A binder for this site on a GIY-YIG domain-containing protein from the Bacteroidota/Chlorobiota group faces a mixed surface. Aromatic and aliphatic side chains lie on and beside short strands, with acidic residues and a glycine-rich turn around them. The problem is to cover the greasy parts without stripping water from polar groups that get no partner in return.

The binder was a nanobody, numbered here sequentially along its chain, as is the target. All structures and all changes in binding were predicted by computation, and none was confirmed by measurement.

Target sequence: MFDELEKYKQKDHFFFMGEEEEIYSVCNAPRAESGVYIVYALQGGGIELVYIGSSGKVNNKGKIRHQLGGLYDEIVGLHMFAKETRKKSLGQKLKAEKIEALDVYWYVTLDSENKDIPLFVKATIMQRFYEMSGRLPRWNKEF

Starting nanobody: DVQLVESGGGLVQPGGSLRLSCAASESIFKKKAMAWYRQGPGEQRELVAVIIGKTVAFYADSVKGRFTISRDNAKNMVYLLMSNLRPEDTAVYYCNRNSMRPWGQGTQVTVSS

Predicted structure:
């Protein structure tokens, strides 16, 4: 886990197992909030960080631009994958990689108590991951 | 109305073993994922182990090879067998599914010489 994320009060996680459920039915992320999320793959008896993502922007007039559907829609829209592969079911993608479940953590970074730009927070934890592992998470193709 | 009762914690020497138990209300138990979490002093609650269905288990790197999660669906029980315990395993241990409220009170594990 990343110590930088401990300060956020609005945070949670959920598991997605693929077989008997859809990600939209288990995702507990808020639909009107902005921040970051981290995807862990449960595979081969281990847990691997495979993706770091974000939702929400601030414009050149200082306005917060929540993406429609917030963190919820970013996650259930499968933005961790390329657009052309989003048509395949998430269960099929997981099976192809022999991933048995996902564990998705999300954090609201832009609220009444914290004014942290989601992309900045994402970049900070991406940099921490790069320093620790010498690479990006394997679903973050580039940064 | 989900209720979760953790038990089996205690004081143990480094290298020792403990078996934690979790009694869960039947409403959430079926074939869903169940997990053990732990929270050390001043730390965030972290995932320790997950069991999916009856036998498919996953572990945090820090406990892999030392801890074993299991479940008994007939008794609505989840277990965590902890062996070769280290001081850094000292924490309050919780069971849950998908980090859902309410949390149980947890069970304290203290590993100290």
């Amino acid at each position: 886990m990343f110590d930088e994320l401990e300060k956020y009060k609005q945070k949670d996680h959920f598991f997605f197992m693929g077989e008997e459920e859809e990600i939209y039915s288990v995702c507990n992320a808020p639909r009107a909030e902005s921040g970051v999320y981290i995807v862990y793959a449960l595979q081969g008896g281990g847990i691997e960080l495979v993706y770091i993502g974000s939702s929400g922007k601030v414009n050149n007039k200082g306005k917060i631009r929540h993406q429609l559907g917030g963190l919820y829609d970013e996650i259930v829209g499968l933005h961790m994958f390329a657009k052309e592969t989003r048509k395949k079911s998430l269960g099929q993608k997981l099976k192809a990689e022999k991933i048995e479940a996902l564990d998705v953590y999300w954090y609201v970074t832009l609220d009444s108590e914290n004014k942290d730009i989601p992309l900045f927070v994402k970049a900070t934890i991406m940099q921490r991951f790069y320093e620790m592992s010498g690479r990006l998470p394997r679903w973050n193709k580039e940064f | 109305d989900v209720q979760l009762v953790e038990s089996g914690g205690g004081l143990v020497q480094p290298g020792g073993s403990l078996r934690l138990s979790c009694a869960a209300s039947e409403s959430i138990f079926k074939k869903k994922a169940m997990a053990w979490y732990r929270q050390g002093p001043g730390e965030q609650r972290e995932l320790v182990a997950v069991i999916i269905g009856k036998t498919v288990a996953f572990y945090a790197d820090s406990v892999k090879g030392r801890f074993t999660i299991s479940r008994d669906n007939a008794k609505n029980m989840v277990y965590l067998l902890m062996s070769n315990l280290r001081p850094e395993d000292t924490a309050v241990y919780y069971c849950n599914r998908n980090s859902m409220r309410p949390w149980g009170q947890g069970t304290q594990v203290t590993v100290s010489s």

In the starting model, the nanobody's A35, L47, V50 and N98 gathered around target F15, while its framework Y37 hydrogen-bonded to target H13. This design was the first baseline. Each mutant was made from the baseline of the moment and compared with it, and every edit refers to a binder residue.

The first mutant was V50Y, in CDR2, where valine had packed against target F15 and L42. It was predicted to bind worse. The model gave no reliable placement for the complex, so the tyrosine's contacts could not be read. A phenol ring may simply have been too large for the space beside those two side chains.

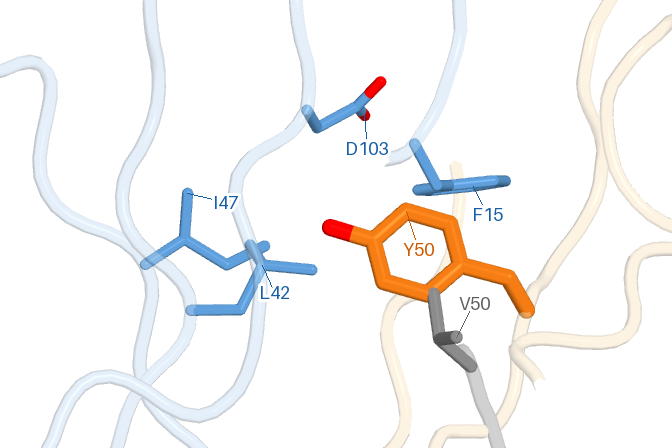
V50Y near target F15, L42, I47 and D103, with the old side chain in gray, the new one in orange and target residues in blue. In every panel, a dashed line is a polar contact in that particular model; the discussion ignores those that don't recur across predictions.

I52Y replaced a CDR2 isoleucine that rested on target M17. Computed binding went down. Again the binding mode was uncertain, and crowding by the longer, more rigid side chain was only a plausible explanation.

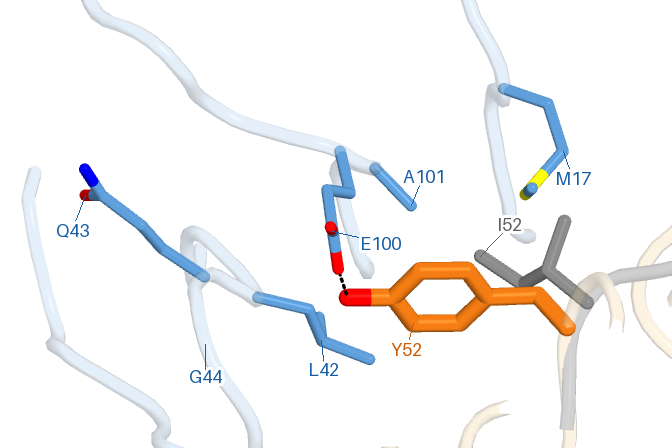
I52Y with target M17, L42, Q43, G44, E100 and A101.

A57N+Y59D changed two CDR2 residues at the edge of the interface. A57 had grazed target G45, and Y59 had brushed G45, G46 and I47. Predicted binding was about the same, and the edits were not kept. Neither new residue held a lasting contact, although binder I52 picked up target L42. The light touches that were lost had probably contributed little.

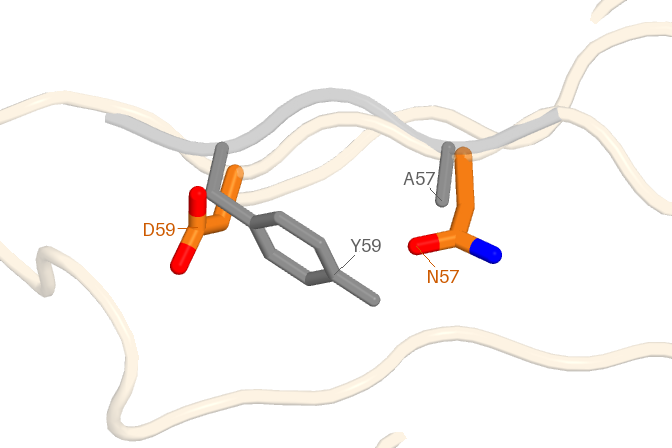
A57N+Y59D, with the old binder laid onto the new pose and no target residue near enough to draw.

In CDR1, A33R put a long, positively charged side chain where an alanine had touched target M17. Computed binding went up sharply, and this mutant became the baseline. R33 lay against both F15 and M17 and formed a salt bridge with target E21, while binder V56 came into contact with target E100. Arginine likely suited the spot because its hydrocarbon stem could cover nonpolar surface while its charged tip reached the neighboring carboxylate.

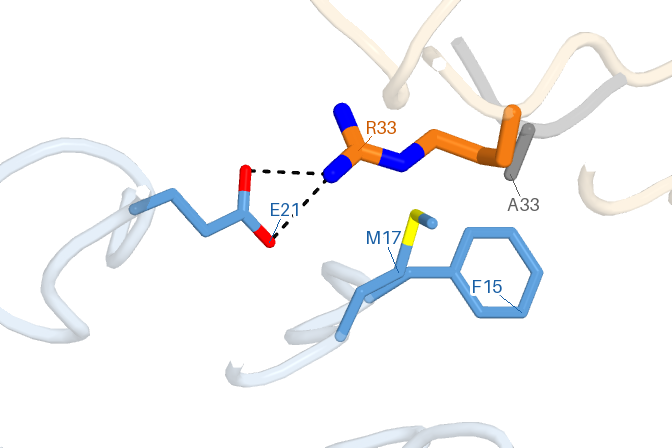
A33R with target F15, M17 and E21.

K32E+R33F altered that arginine together with the adjacent lysine, which had no persistent target contact. The pair was computed to be strongly unfavorable. F33 still covered F15 and M17, and E32 touched M17, but the E21 salt bridge was gone and binder F58 lost contact with target E100. Nonpolar coverage alone seemed insufficient. The mutant also removed two positive charges and added a negative one near an acidic loop, so the damage could not be assigned to either edit.

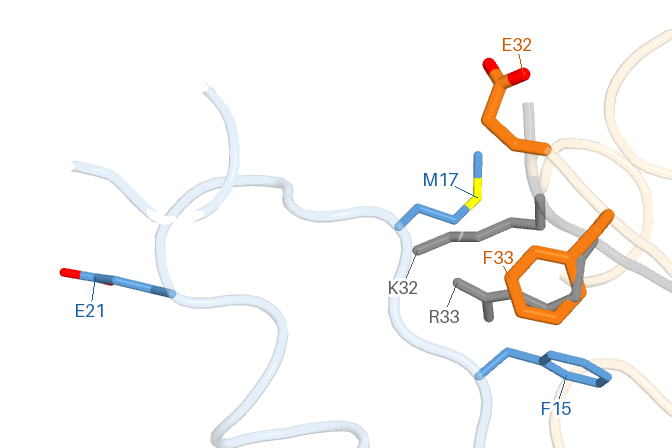
K32E+R33F with target F15, M17 and E21.

N98D was made in CDR3, where the asparagine packed against target F14 and F15 and hydrogen-bonded to the F15 backbone. Predicted binding was much weaker, and no dependable pose emerged. Aspartate is nearly the same size as asparagine, which pointed to chemistry as the cause. It lacks the amide's hydrogen-bond donor and would bring a charge against aromatic surface.

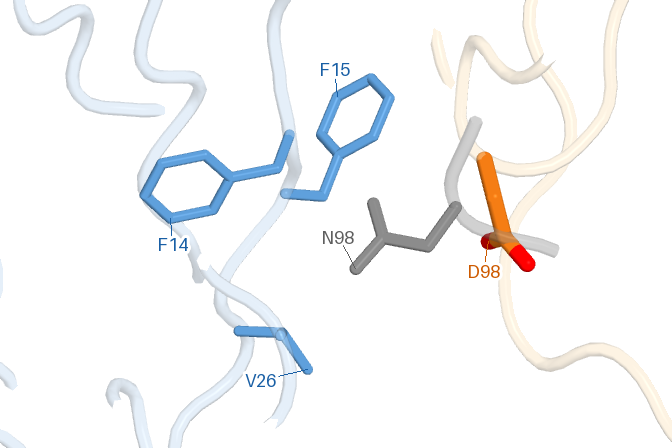
N98D with target F14, F15 and V26.

The next mutant was V56T+Y59F, both in CDR2. V56 had packed against target E100, and Y59 had only skimmed I47. Computed binding was essentially unchanged, so the baseline stayed. T56 made only glancing contact with E100, F59 skimmed I47 as before, and binder K32 gained contact with target M17. The threonine hydroxyl found no steady hydrogen bond, and the tyrosine hydroxyl appeared dispensable.

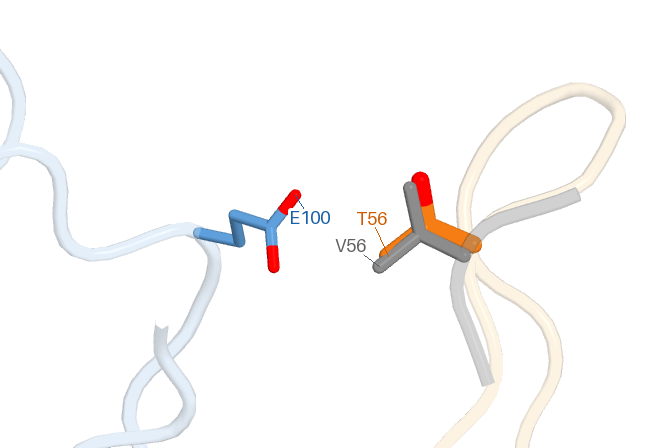
V56T with target E100.

S99H replaced the CDR3 serine that hydrogen-bonded to target D12. This mutant was predicted to bind far worse. The complex could not be placed with confidence. An imidazole can also form hydrogen bonds, but it may not have fitted where a short hydroxyl reached the aspartate.

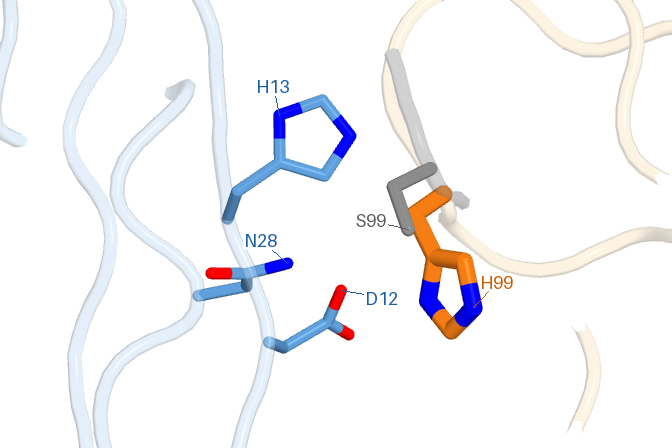
S99H with target D12, H13 and N28.

N98R returned to the asparagine that lay against target F14 and F15 and bonded to the backbone there. Computed binding fell steeply, again without a trustworthy pose. Since both an acidic and a basic replacement had fared badly, the position probably needed a compact, neutral amide to meet the target's main chain.

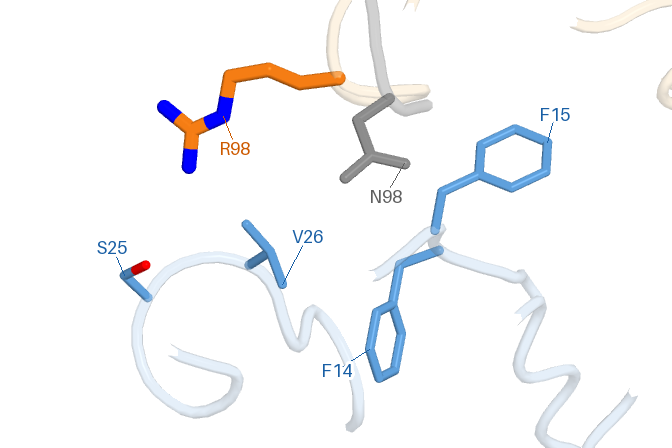
N98R laid onto the earlier design's pose, with target F14, F15, S25 and V26.

V56S exchanged the valine resting on target E100 for a smaller, polar residue. The edit was computed to be favorable and joined A33R in the baseline. S56 hydrogen-bonded to E100, and binder K32 now lay against target M17 and E20. A hydroxyl is a more natural partner for a carboxylate than a methyl group is. Threonine had not made this bond in the earlier double mutant, so serine's lack of branching may also have mattered.

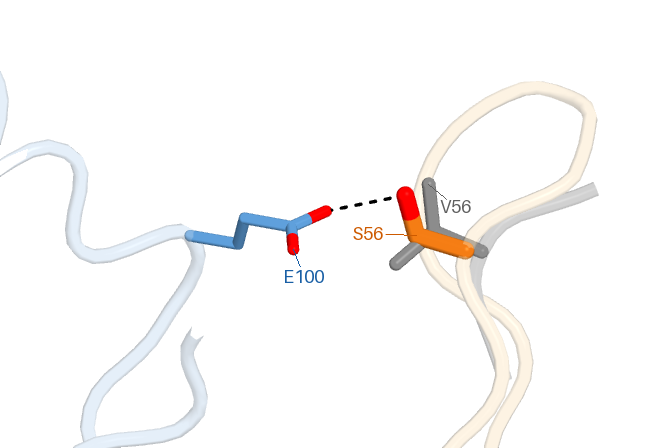
V56S with target E100.

V50T swapped one methyl for a hydroxyl on the valine that packed against target F15. Predicted binding was far weaker. T50 still touched F15, so the contacts did not explain the drop. One possibility was that the hydroxyl lost its water without gaining a partner. Taken with V50Y, this suggested that position 50 needed to be both small and nonpolar.

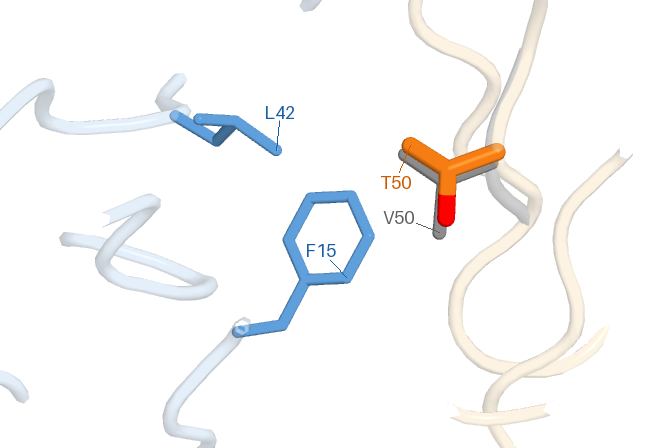
V50T with target F15 and L42.

S56Y moved the hydroxyl that bonded to target E100 onto the end of an aromatic ring. Computed binding went down by a large margin. Y56 packed against E100 with no hydrogen bond, and binder K32 lost its contacts with M17 and E20, including a salt bridge to E20. The ring probably held the hydroxyl too far out, and its bulk may have shifted the neighboring CDR1 loop away from the target.

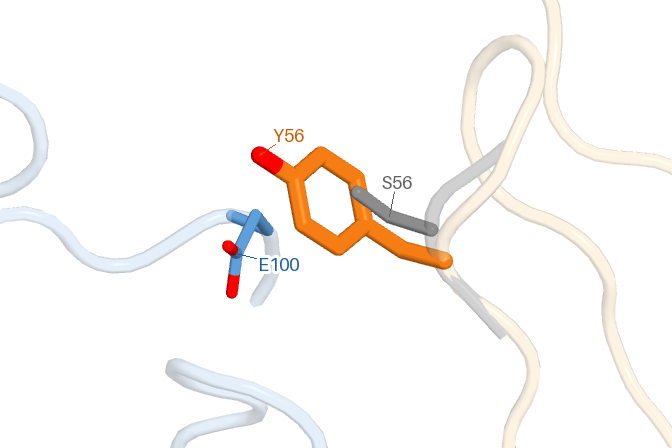
S56Y with target E100.

S56I put a branched hydrocarbon in place of the same E100-bonded serine. The mutant was predicted to bind worse. I56 made only a packing contact with E100, and K32 again left M17. Across the residues tried at position 56, only serine had hydrogen-bonded to the glutamate, which likely accounted for its advantage.

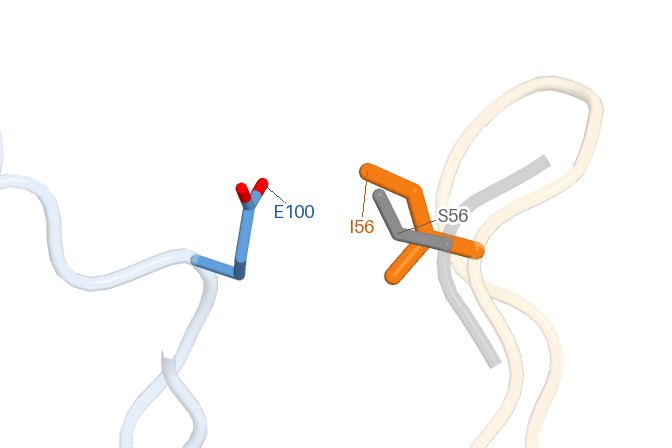
S56I with target E100.

K31L+F58Y combined edits in CDR1 and CDR2. K31 had no stable target contact, whereas F58 lay across target L42, Q43, G45, G46, I47 and E100. Predicted binding was stronger, and both edits entered the baseline. Y58 kept the packing along the turn and added hydrogen bonds to E100 and to the backbone of Q43, G44 and G45. L31 stayed clear of the target, and K32 lost its salt bridge to E20. Glycine-rich turns leave main-chain polar groups exposed, so the new hydroxyl was a plausible source of the gain, but neither edit was tested alone.

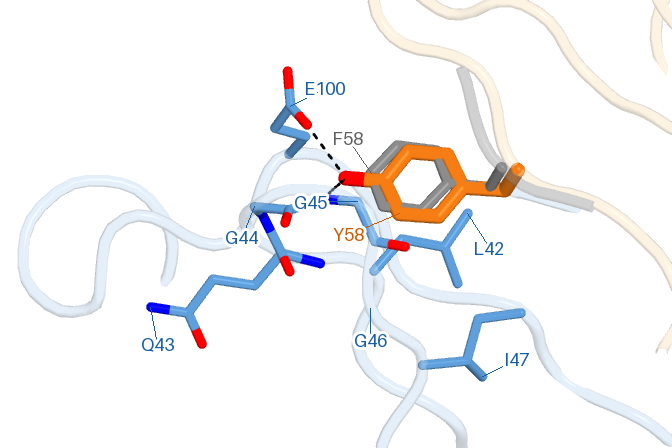
F58Y with target L42, Q43, G44, G45, G46, I47 and E100.

Y58H put a smaller ring in place of the tyrosine that spanned the turn and bonded to its backbone and to E100. The change was computed to be unfavorable. H58 kept a hydrogen bond to E100 and contact with L42 and G45, but lost the backbone bonds and the packing on Q43, G46 and I47. Reaching the glutamate was apparently not enough without the coverage and length of tyrosine.

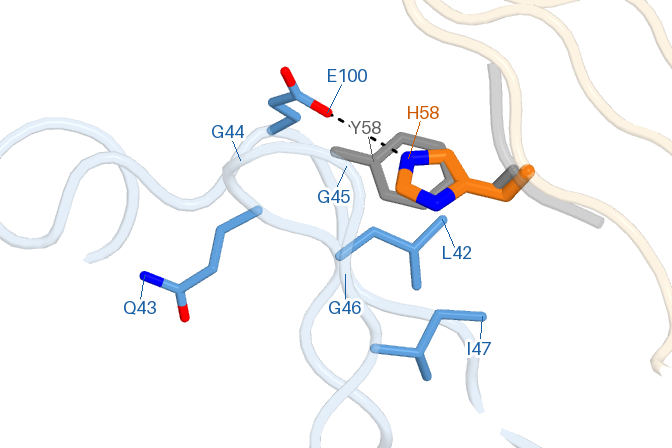
Y58H with target L42, Q43, G44, G45, G46, I47 and E100.

The best design overall carried K31L+A33R+V56S+F58Y. It was predicted to bind far better than the starting nanobody, and its interface was modelled with confidence.

Final nanobody: DVQLVESGGGLVQPGGSLRLSCAASESIFKLKRMAWYRQGPGEQRELVAVIIGKTSAYYADSVKGRFTISRDNAKNMVYLLMSNLRPEDTAVYYCNRNSMRPWGQGTQVTVSS

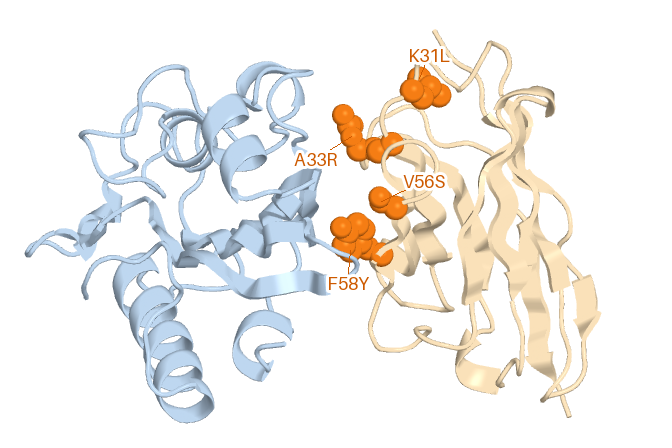
The whole final complex, with the target in pale blue, the binder in pale orange and the side chains that differ from the start as orange spheres.

For this target, the predictions favored a close-fitting nonpolar center with well-placed polar groups around it. The center was binder V50 and L47 on target F15, with I52 on M17. Beside it they favored arginine at 33 to cover F15 and M17 and pair with E21, serine at 56 to bond to E100, and tyrosine at 58 to span the glycine-rich turn. In CDR3, they favored keeping the neutral amide of N98 at the F15 backbone and the small hydroxyl of S99 at D12. Framework Y37 and Q44, never varied, bonded to target H13 and the K9 backbone, while positions 31, 57 and 59 offered little direct contact.

The predictions argued against tyrosine at 50 or 52, a hydroxyl at 50, either charge at 98, a bulky residue at 56 or 99, histidine at 58, and the joint loss of the positive charges at 32 and 33 that faced the target's acidic loop.